# Side-chain replacements in a minibinder against biotin carboxyl carrier protein

Target sequence: MDEKEIERLLDKFDRSSLKNFELAQDDFKLKFSKREGDDHAVVEDSAQAASASTNGLGHGQNSQPTTVEQPETPVAQNVAEIKAPLVGVVYFAPSPDKPAFKKQGDHVEKGDVVCVIEAMKMINEVKSDVTGTISNILVEDGSMVEYDQPIFQVTKG

Starting binder sequence: SYAEREMRRSRREMVNVFMIFRRMIDENPEYAKDIQGMYQEFMEIMLERFERLLVLRAAERAAQ

Predicted structure:
Amino acid sequence: MDEKEIERLLDKFDRSSLKNFELAQDDFKLKFSKREGDDHAVVEDSAQAASASTNGLGHGQNSQPTTVEQPETPVAQNVAEIKAPLVGVVYFAPSPDKPAFKKQGDHVEKGDVVCVIEAMKMINEVKSDVTGTISNILVEDGSMVEYDQPIFQVTKG
Amino acid sequence: SYAEREMRRSRREMVNVFMIFRRMIDENPEYAKDIQGMYQEFMEIMLERFERLLVLRAAERAAQ
Repeated sequence: MDEKEIERLLDKFDRSSLKNFELAQDDFKLKFSKREGDDHAVVEDSAQAASASTNGLGHGQNSQPTTVEQPETPVAQNVAEIKAPLVGVVYFAPSPDKPAFKKQGDHVEKGDVVCVIEAMKMINEVKSDVTGTISNILVEDGSMVEYDQPIFQVTKG
Repeated sequence: SYAEREMRRSRREMVNVFMIFRRMIDENPEYAKDIQGMYQEFMEIMLERFERLLVLRAAERAAQ
């Protein structure tokens, strides 16, 4: 982790109500602590959050070829993948007692909710970015998914 | 390649961070919003690194 990244985390920590924060990974350990009285230096506001949303994905590349750690099918011809937009636990139904949003063989349209990912006690809807027919479901219900991990294969058209 | 190896490492690290923060919230539910905020910032940093690795991989493939 470089100094700029540490400063971003420290700024976020300083604006929070947390008095201590520790994170340990294989390669590094991070520990922040506050002195009493400095934790109210910053107001919570949405204007601060709006400053950086446009990270950098211009139309440079459609680098599709990258994602498959295992080539379950050669990605060819009108097949697209719906991938996890965040790390979390995937569920194919809105709750355990309800039917799945979509099943293999179902038609999906761009913008349709196809699953949810639970992260940090919050439910995040995953919407299709393509229109077509779900040809395959690549992960199990209730399993952990990584960022950019394929969840569905969709045959376009 | 270097980019592909670093991308696999980065994805594993993001899962590890997720698990750590999930545990923090479970152990400190009264601070859940603050912990979620720290997680969001941490994950944004990691995703920015991952995006740079995507660019690097594209450059590596173009040079082959």

The target is the biotin carboxyl carrier protein of acetyl-CoA carboxylase from Lactobacillales, and the binder is a two-helix design of 64 residues. One side of the site comprises the target's N-terminal helix, including Arg8 and Leu9, and the strand bearing Phe21 and Leu23. The other includes target Val87, Met120 and the stretch from Met144 to Asp148. All structures and binding outcomes here come from computation, not experiment.

Each candidate modifies the current lead, initially the starting binder. Replacements are always in the binder.

## 1. Arginine in place of Glu51

Carrying arginine in place of Glu51, the modelled complex appears as stable as the starting one. Neither side chain makes lasting contact with the target, which may explain why the charge reversal is tolerated. Glu51 stays.

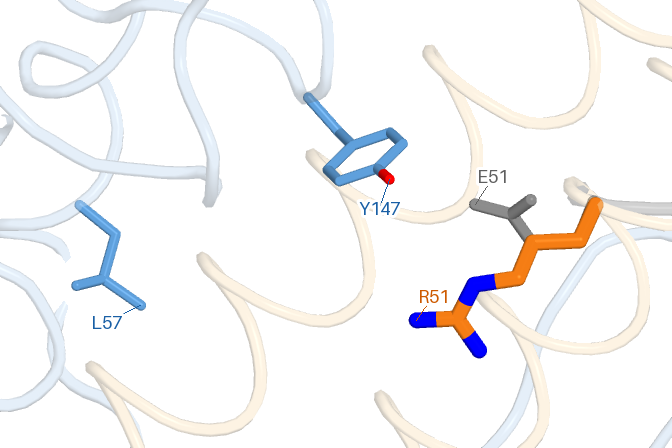
Arginine in place of Glu51, with the old side chain gray, the new one orange, and target Leu57 and Tyr147 blue. Each close-up shows one of several predicted models, with close polar atoms joined by dashes; the discussion ignores those that don't recur across predictions.

## 2. Glutamine in place of Ile20 and Leu54

The variant with glutamine in place of both Ile20 and Leu54 is predicted to outperform the current lead. Gln20 keeps isoleucine's contact with target Leu23 and also reaches target Ala24, hydrogen bonding to its backbone. Position 54, previously out of contact, grazes target Asp148. An amide pairing with the strand's backbone is a plausible benefit, although neither replacement is tested alone. Both are carried forward.

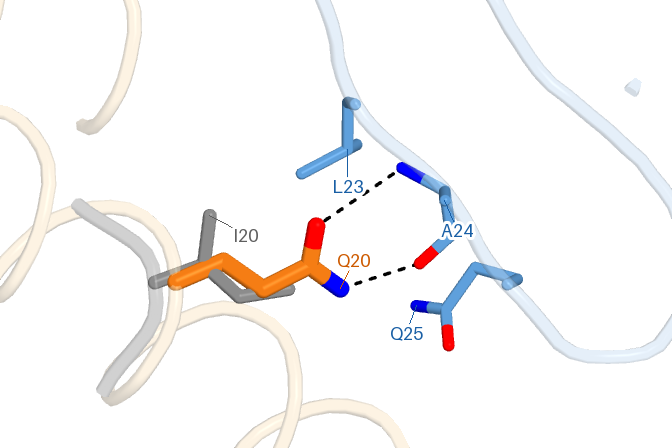
Glutamine in place of Ile20, with target Leu23, Ala24 and Gln25.

## 3. Histidine in place of Phe18

With histidine in place of Phe18, the binder is expected to keep the current lead's affinity. The smaller ring still meets target Val87, Ala119, Met120 and Met144 but loses Gly88, while binder Met19 leaves target Met144. A more polar ring apparently preserves enough packing. Phe18 is retained.

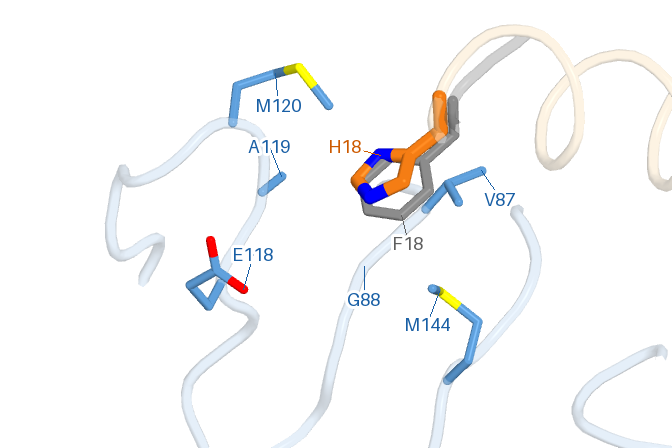
Histidine in place of Phe18, with target Val87, Ala119, Met120 and Met144.

## 4. Valine in place of Ile35

With valine in place of Ile35, the computed complex looks as stable as the current lead's. Both residues only brush target Leu18, so removing one carbon probably matters little. Ile35 stays.

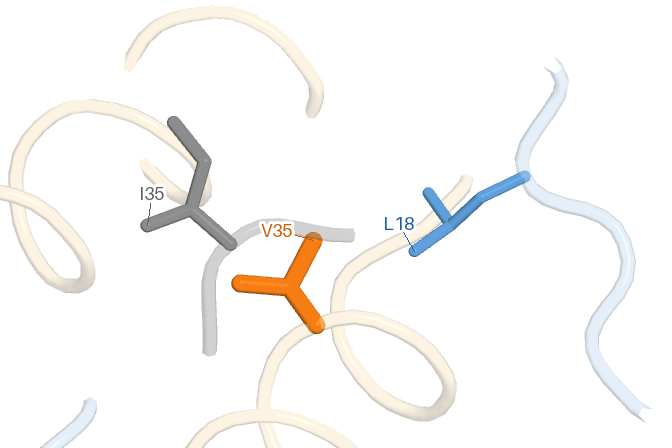
Valine in place of Ile35, with target Leu18.

## 5. Tyrosine in place of Phe18, arginine in place of Asp34

The Tyr18 and Arg34 variant performs worse than the current lead in the prediction. Tyrosine keeps phenylalanine's partners, whereas arginine gives up aspartate's contacts with target Ser16, Ser17 and Leu18. The binder shifts, and its Gln20 and Phe21 separate from target Leu23. A long, positive side chain may fit poorly against the serine loop, but tyrosine's added hydroxyl could also contribute. Neither is kept.

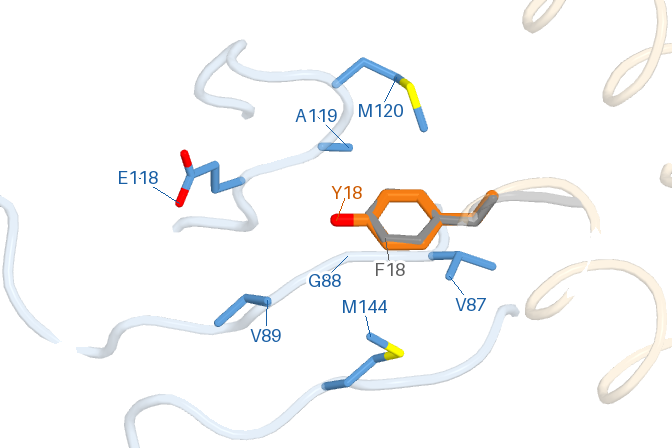
Tyrosine in place of Phe18, with the old binder overlaid on the new pose beside target Val87, Met120 and Met144.

## 6. Methionine in place of Phe42

With methionine in place of Phe42, the binder is predicted to gain affinity. Both side chains lie against target Met1, Leu9 and Leu23. Elsewhere, binder Val17 reaches target Leu23, and binder Arg22 loses a salt bridge to target Glu118. Flexible methionine may conform to this hydrophobic patch better than a rigid ring. This candidate becomes the current lead.

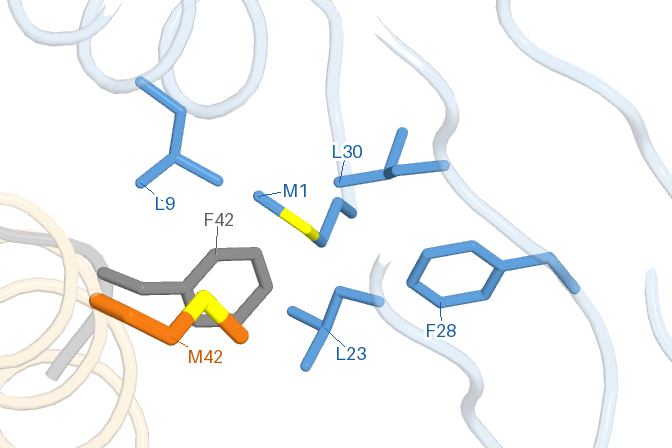
Methionine in place of Phe42, with target Met1, Leu9 and Leu23.

## 7. Leucine in place of Ile25

Carrying leucine in place of Ile25, the modelled complex appears about as stable as the current lead's. The two isomers both rest on target Met120 and Lys121, suggesting that branching matters little here. The current lead is unchanged.

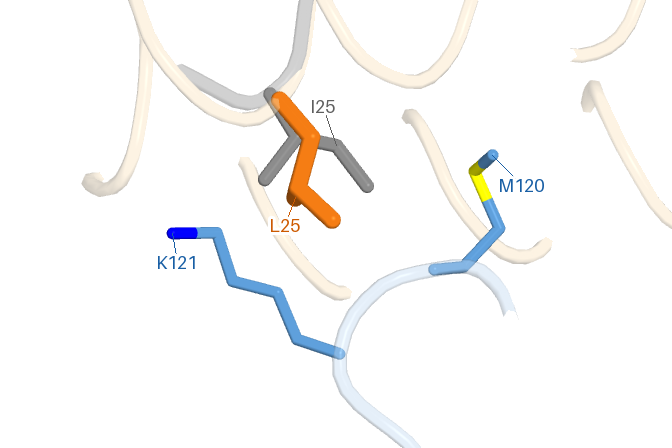
Leucine in place of Ile25, with the old binder overlaid on the new pose beside target Met120 and Lys121.

## 8. Glutamate in place of Arg22

The variant with glutamate in place of Arg22 is computed to perform better than the current lead. Arginine only skims target Val89, Met120 and Met144, whereas glutamate settles against Met120 and hydrogen bonds to its backbone. A carboxylate can accept a bond from a backbone NH, and its charge may also suit nearby target Lys121. Glu22 is carried forward.

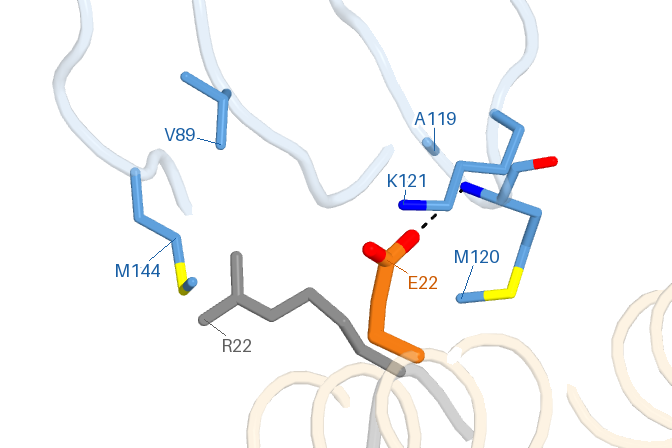
Glutamate in place of Arg22, with target Val89, Met120, Lys121 and Met144.

## 9. Isoleucine in place of Phe21, glutamine in place of Gly37

The Ile21 and Gln37 variant is expected to lose affinity. Isoleucine touches the same target residues as the ring it replaces, Phe21, Leu23 and Met120, and position 37 remains at the fringe of target Lys12. Binder Ile25 loses contact with target Lys121. The smaller isoleucine may fill its space less well, but the contacts do not establish which replacement is responsible. Both are dropped.

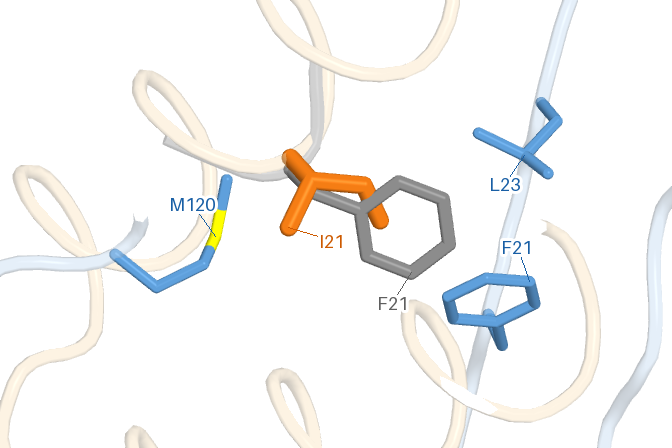
Isoleucine in place of binder Phe21, with target Phe21, Leu23 and Met120.

## 10. Threonine in place of Gln20, leucine in place of Ile45

With Thr20 and Leu45, the predicted complex appears less stable than the current lead's. Threonine retains target Leu23 but loses the packing and backbone hydrogen bond at target Ala24. Leucine, like isoleucine, meets target Glu5, Arg8 and Leu9. Threonine's shorter reach is a plausible cause, though a poorer fit at position 45 remains possible. Neither is adopted.

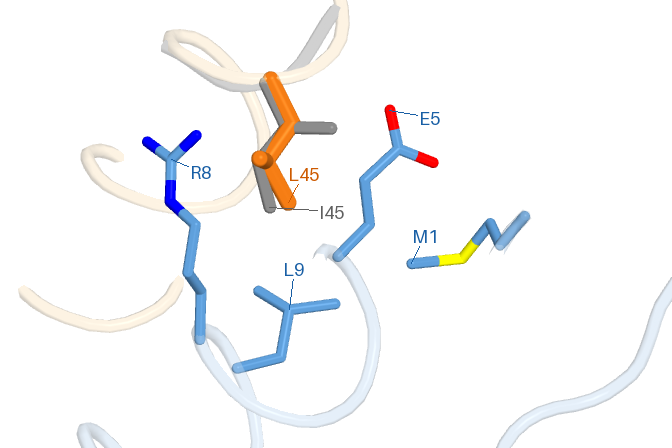
Leucine in place of Ile45, with target Met1, Glu5, Arg8 and Leu9.

## 11. Phenylalanine in place of Tyr2, serine in place of Leu56

Against the target, the Phe2 and Ser56 variant is predicted to perform on par with the current lead. Neither position engages the target steadily, before or after, and both replacements are set aside.

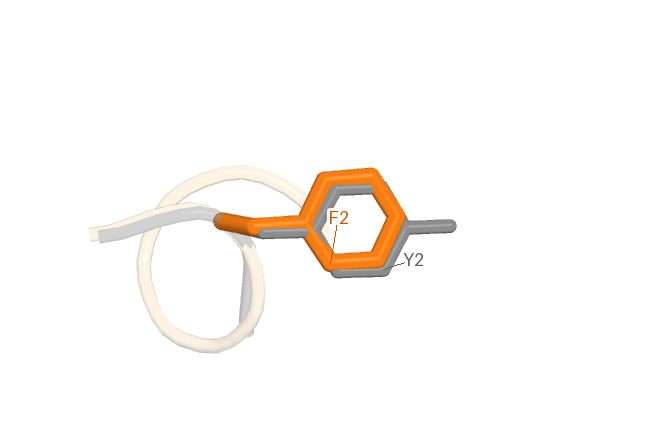
Phenylalanine in place of Tyr2, with the old binder overlaid on the new pose and no target residue close enough to draw.

## 12. Leucine in place of Ile25, tyrosine in place of Phe50

The Leu25 and Tyr50 variant is predicted to gain affinity. Position 25 keeps its contacts with target Met120 and Lys121. Tyr50 preserves the ring's packing on target Tyr147 and adds contact and a hydrogen bond with target Asp148. Because Leu25 alone is neutral on an earlier lead, tyrosine, whose hydroxyl can donate to a carboxylate, is the likelier contributor. Both enter the current lead.

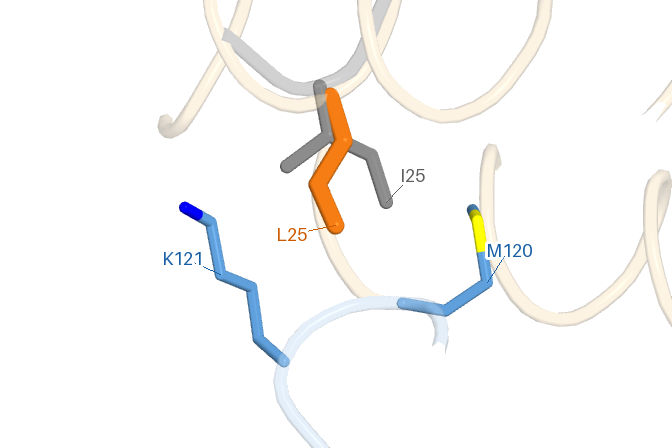
Leucine in place of Ile25, with the old binder overlaid on the new pose beside target Met120 and Lys121.

## 13. Phenylalanine in place of Arg11

Carrying phenylalanine in place of Arg11, the modelled complex appears far less stable than the current lead's. Arginine lies along target Glu146 and forms a salt bridge with it, while phenylalanine scarcely reaches it. Binder Glu22 and Gln36 also lose contacts with target Met120. A bulky nonpolar ring probably suits this acidic loop poorly and unsettles the wider interface. Arg11 stays.

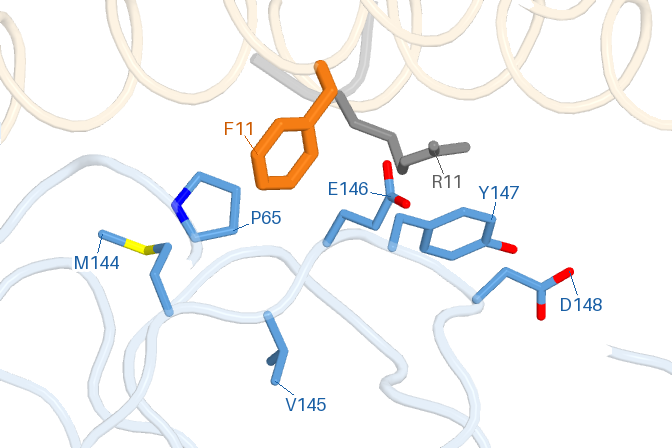
Phenylalanine in place of Arg11, with target Glu146, Tyr147 and Asp148.

## 14. Glutamine in place of Glu13, threonine in place of Val15

The Gln13 and Thr15 variant matches the current lead in computed performance. Position 13 makes fuller contact with target Gln25, and position 15 switches from target Glu146 to Met144. Binder Arg11 loses its salt bridge to target Glu146, so that bridge is either dispensable or compensated here. Neither replacement is kept.

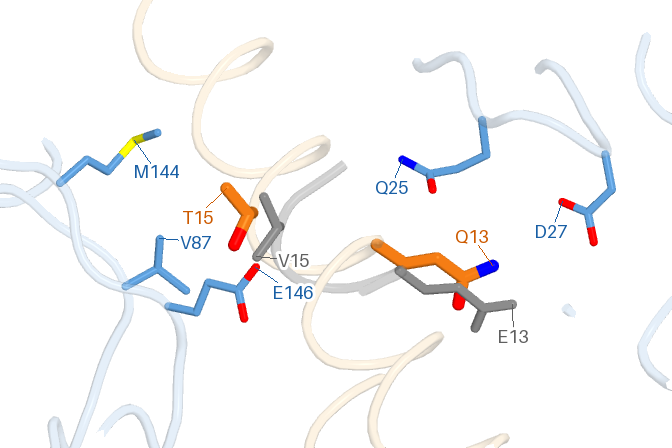
Glutamine in place of Glu13 and threonine in place of Val15, with target Gln25, Met144 and Glu146.

## 15. Glycine in place of Asp34

With glycine in place of Asp34, the binder is expected to retain its affinity. The hydrogen bond to the backbone of target Ser17 disappears, leaving only glancing contact with target Ser16 and Leu18. Aspartate's contacts thus seem expendable, and their loss alone is unlikely to explain candidate 5. Asp34 remains.

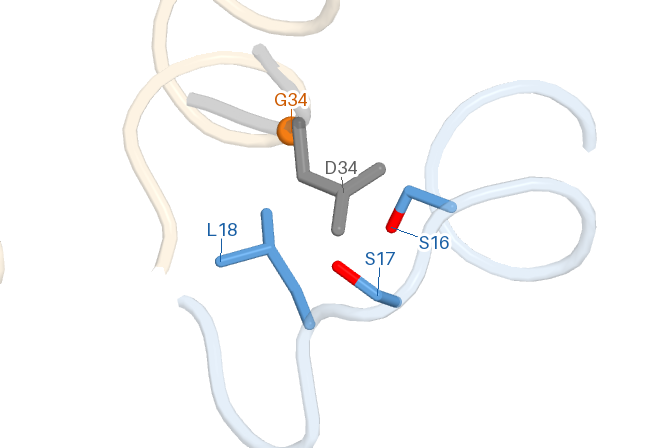
Glycine in place of Asp34, with target Ser16, Ser17 and Leu18.

## 16. Aspartate in place of Phe18, arginine in place of Glu44

With Asp18 and Arg44, the computed complex appears much less stable than the current lead's. Aspartate hydrogen bonds to target Tyr147 but abandons the ring's packing on target Val87, Gly88, Ala119 and Met144. At position 44, a salt bridge to target Arg8 gives way to neighbouring positive charges. Binder Arg11 and Val15 also release target Glu146. Lost hydrophobic packing and repulsion may both contribute, and the pair is discarded.

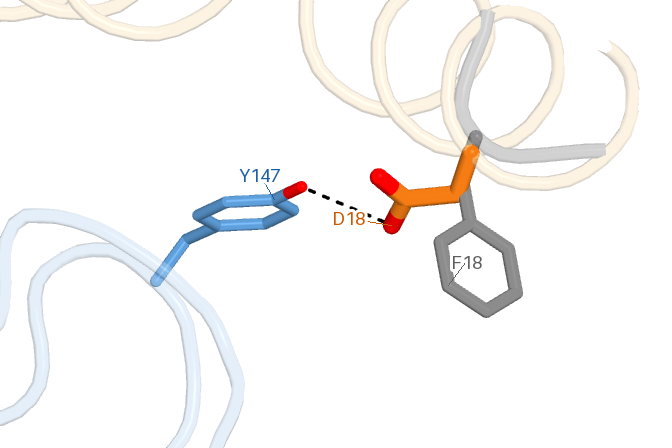
Aspartate in place of Phe18, with the old binder overlaid on the new pose beside target Tyr147.

## 17. Lysine in place of Arg12, leucine in place of Glu41

The Lys12 and Leu41 variant is predicted to perform about as well as the current lead. Lysine forms a salt bridge with target Glu146, which Arg12 only grazes. Leucine trades glutamate's salt bridge to target Arg8 for broader packing across target Arg8, Leu9 and Lys12. These effects may cancel or may each be small. Neither replacement is carried forward.

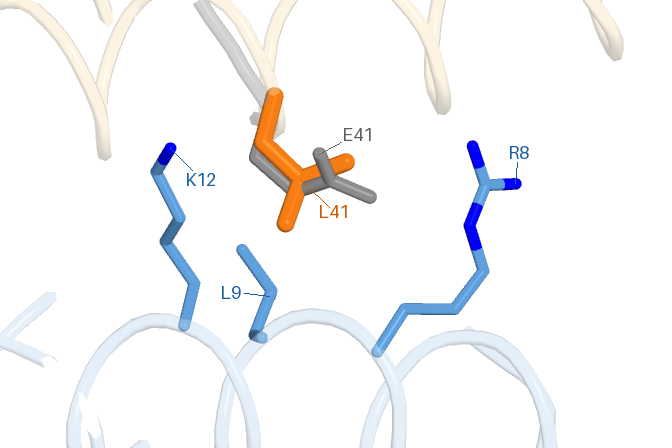
Leucine in place of Glu41, with target Arg8, Leu9 and Lys12.

## 18. Methionine in place of Glu44

With methionine in place of Glu44, predicted affinity stays level with the current lead's. The salt bridge to target Arg8 dwindles to a light touch, while binder Arg49 gains one with target Glu5. Binder Glu41 and Glu48 also pair with target Arg8, which may make this acid redundant. Glu44 is retained.

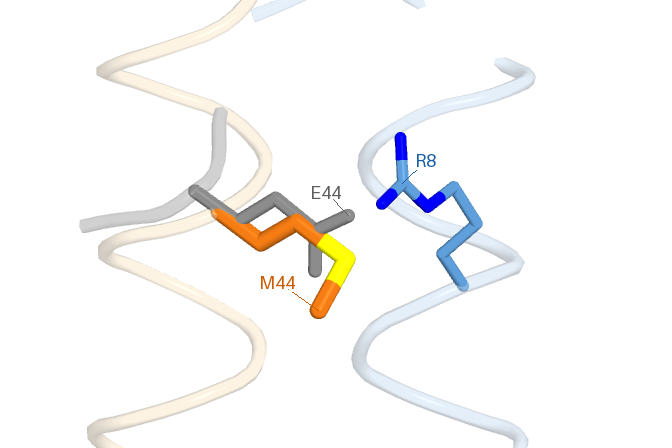
Methionine in place of Glu44, with target Arg8.

## Final design and target preferences

Candidate 12 is the best design overall, with a confidently predicted interface that ranks far above the starting one. It differs from the start by Gln20, Glu22, Leu25, Met42, Tyr50 and Gln54.

Final binder sequence: SYAEREMRRSRREMVNVFMQFERMLDENPEYAKDIQGMYQEMMEIMLERYERLQVLRAAERAAQ

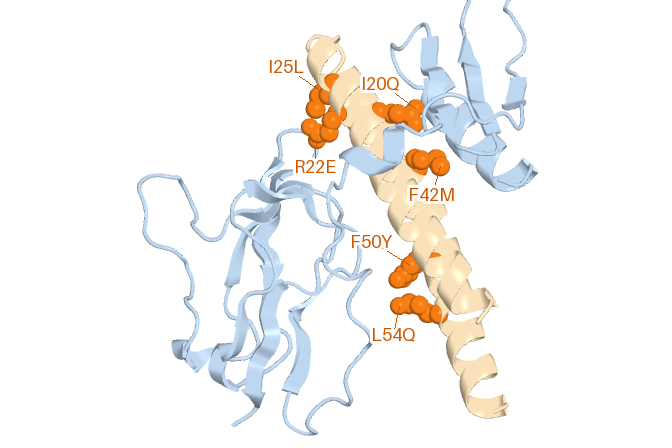
The final complex, with the target pale blue, the binder pale orange, and side chains that differ from the start as orange spheres.

The predictions favor a hydrophobic centre. Binder position 18 suits a ring, phenylalanine or histidine, over target Val87 and Met144. Binder Phe21 spans target Phe21, Leu23 and Met120, and position 42 prefers methionine to phenylalanine against target Met1, Leu9 and Leu23.

Around that centre, they favor matched polar groups: binder Glu22 at the backbone of target Met120, and binder Arg11 beside target Glu146. Binder Gln20 at the backbone of target Ala24 and binder Tyr50 at target Asp148 also appear useful, although each arrives with a second replacement. Binder positions 34 and 44 can each shed their polar contacts at little predicted cost.

The clearest choice to avoid is phenylalanine at binder position 11. The predictions also disfavor Asp18 with Arg44, by a wide margin, as well as Tyr18 with Arg34, Ile21 with Gln37, and Thr20 with Leu45, without showing which member of each pair is responsible.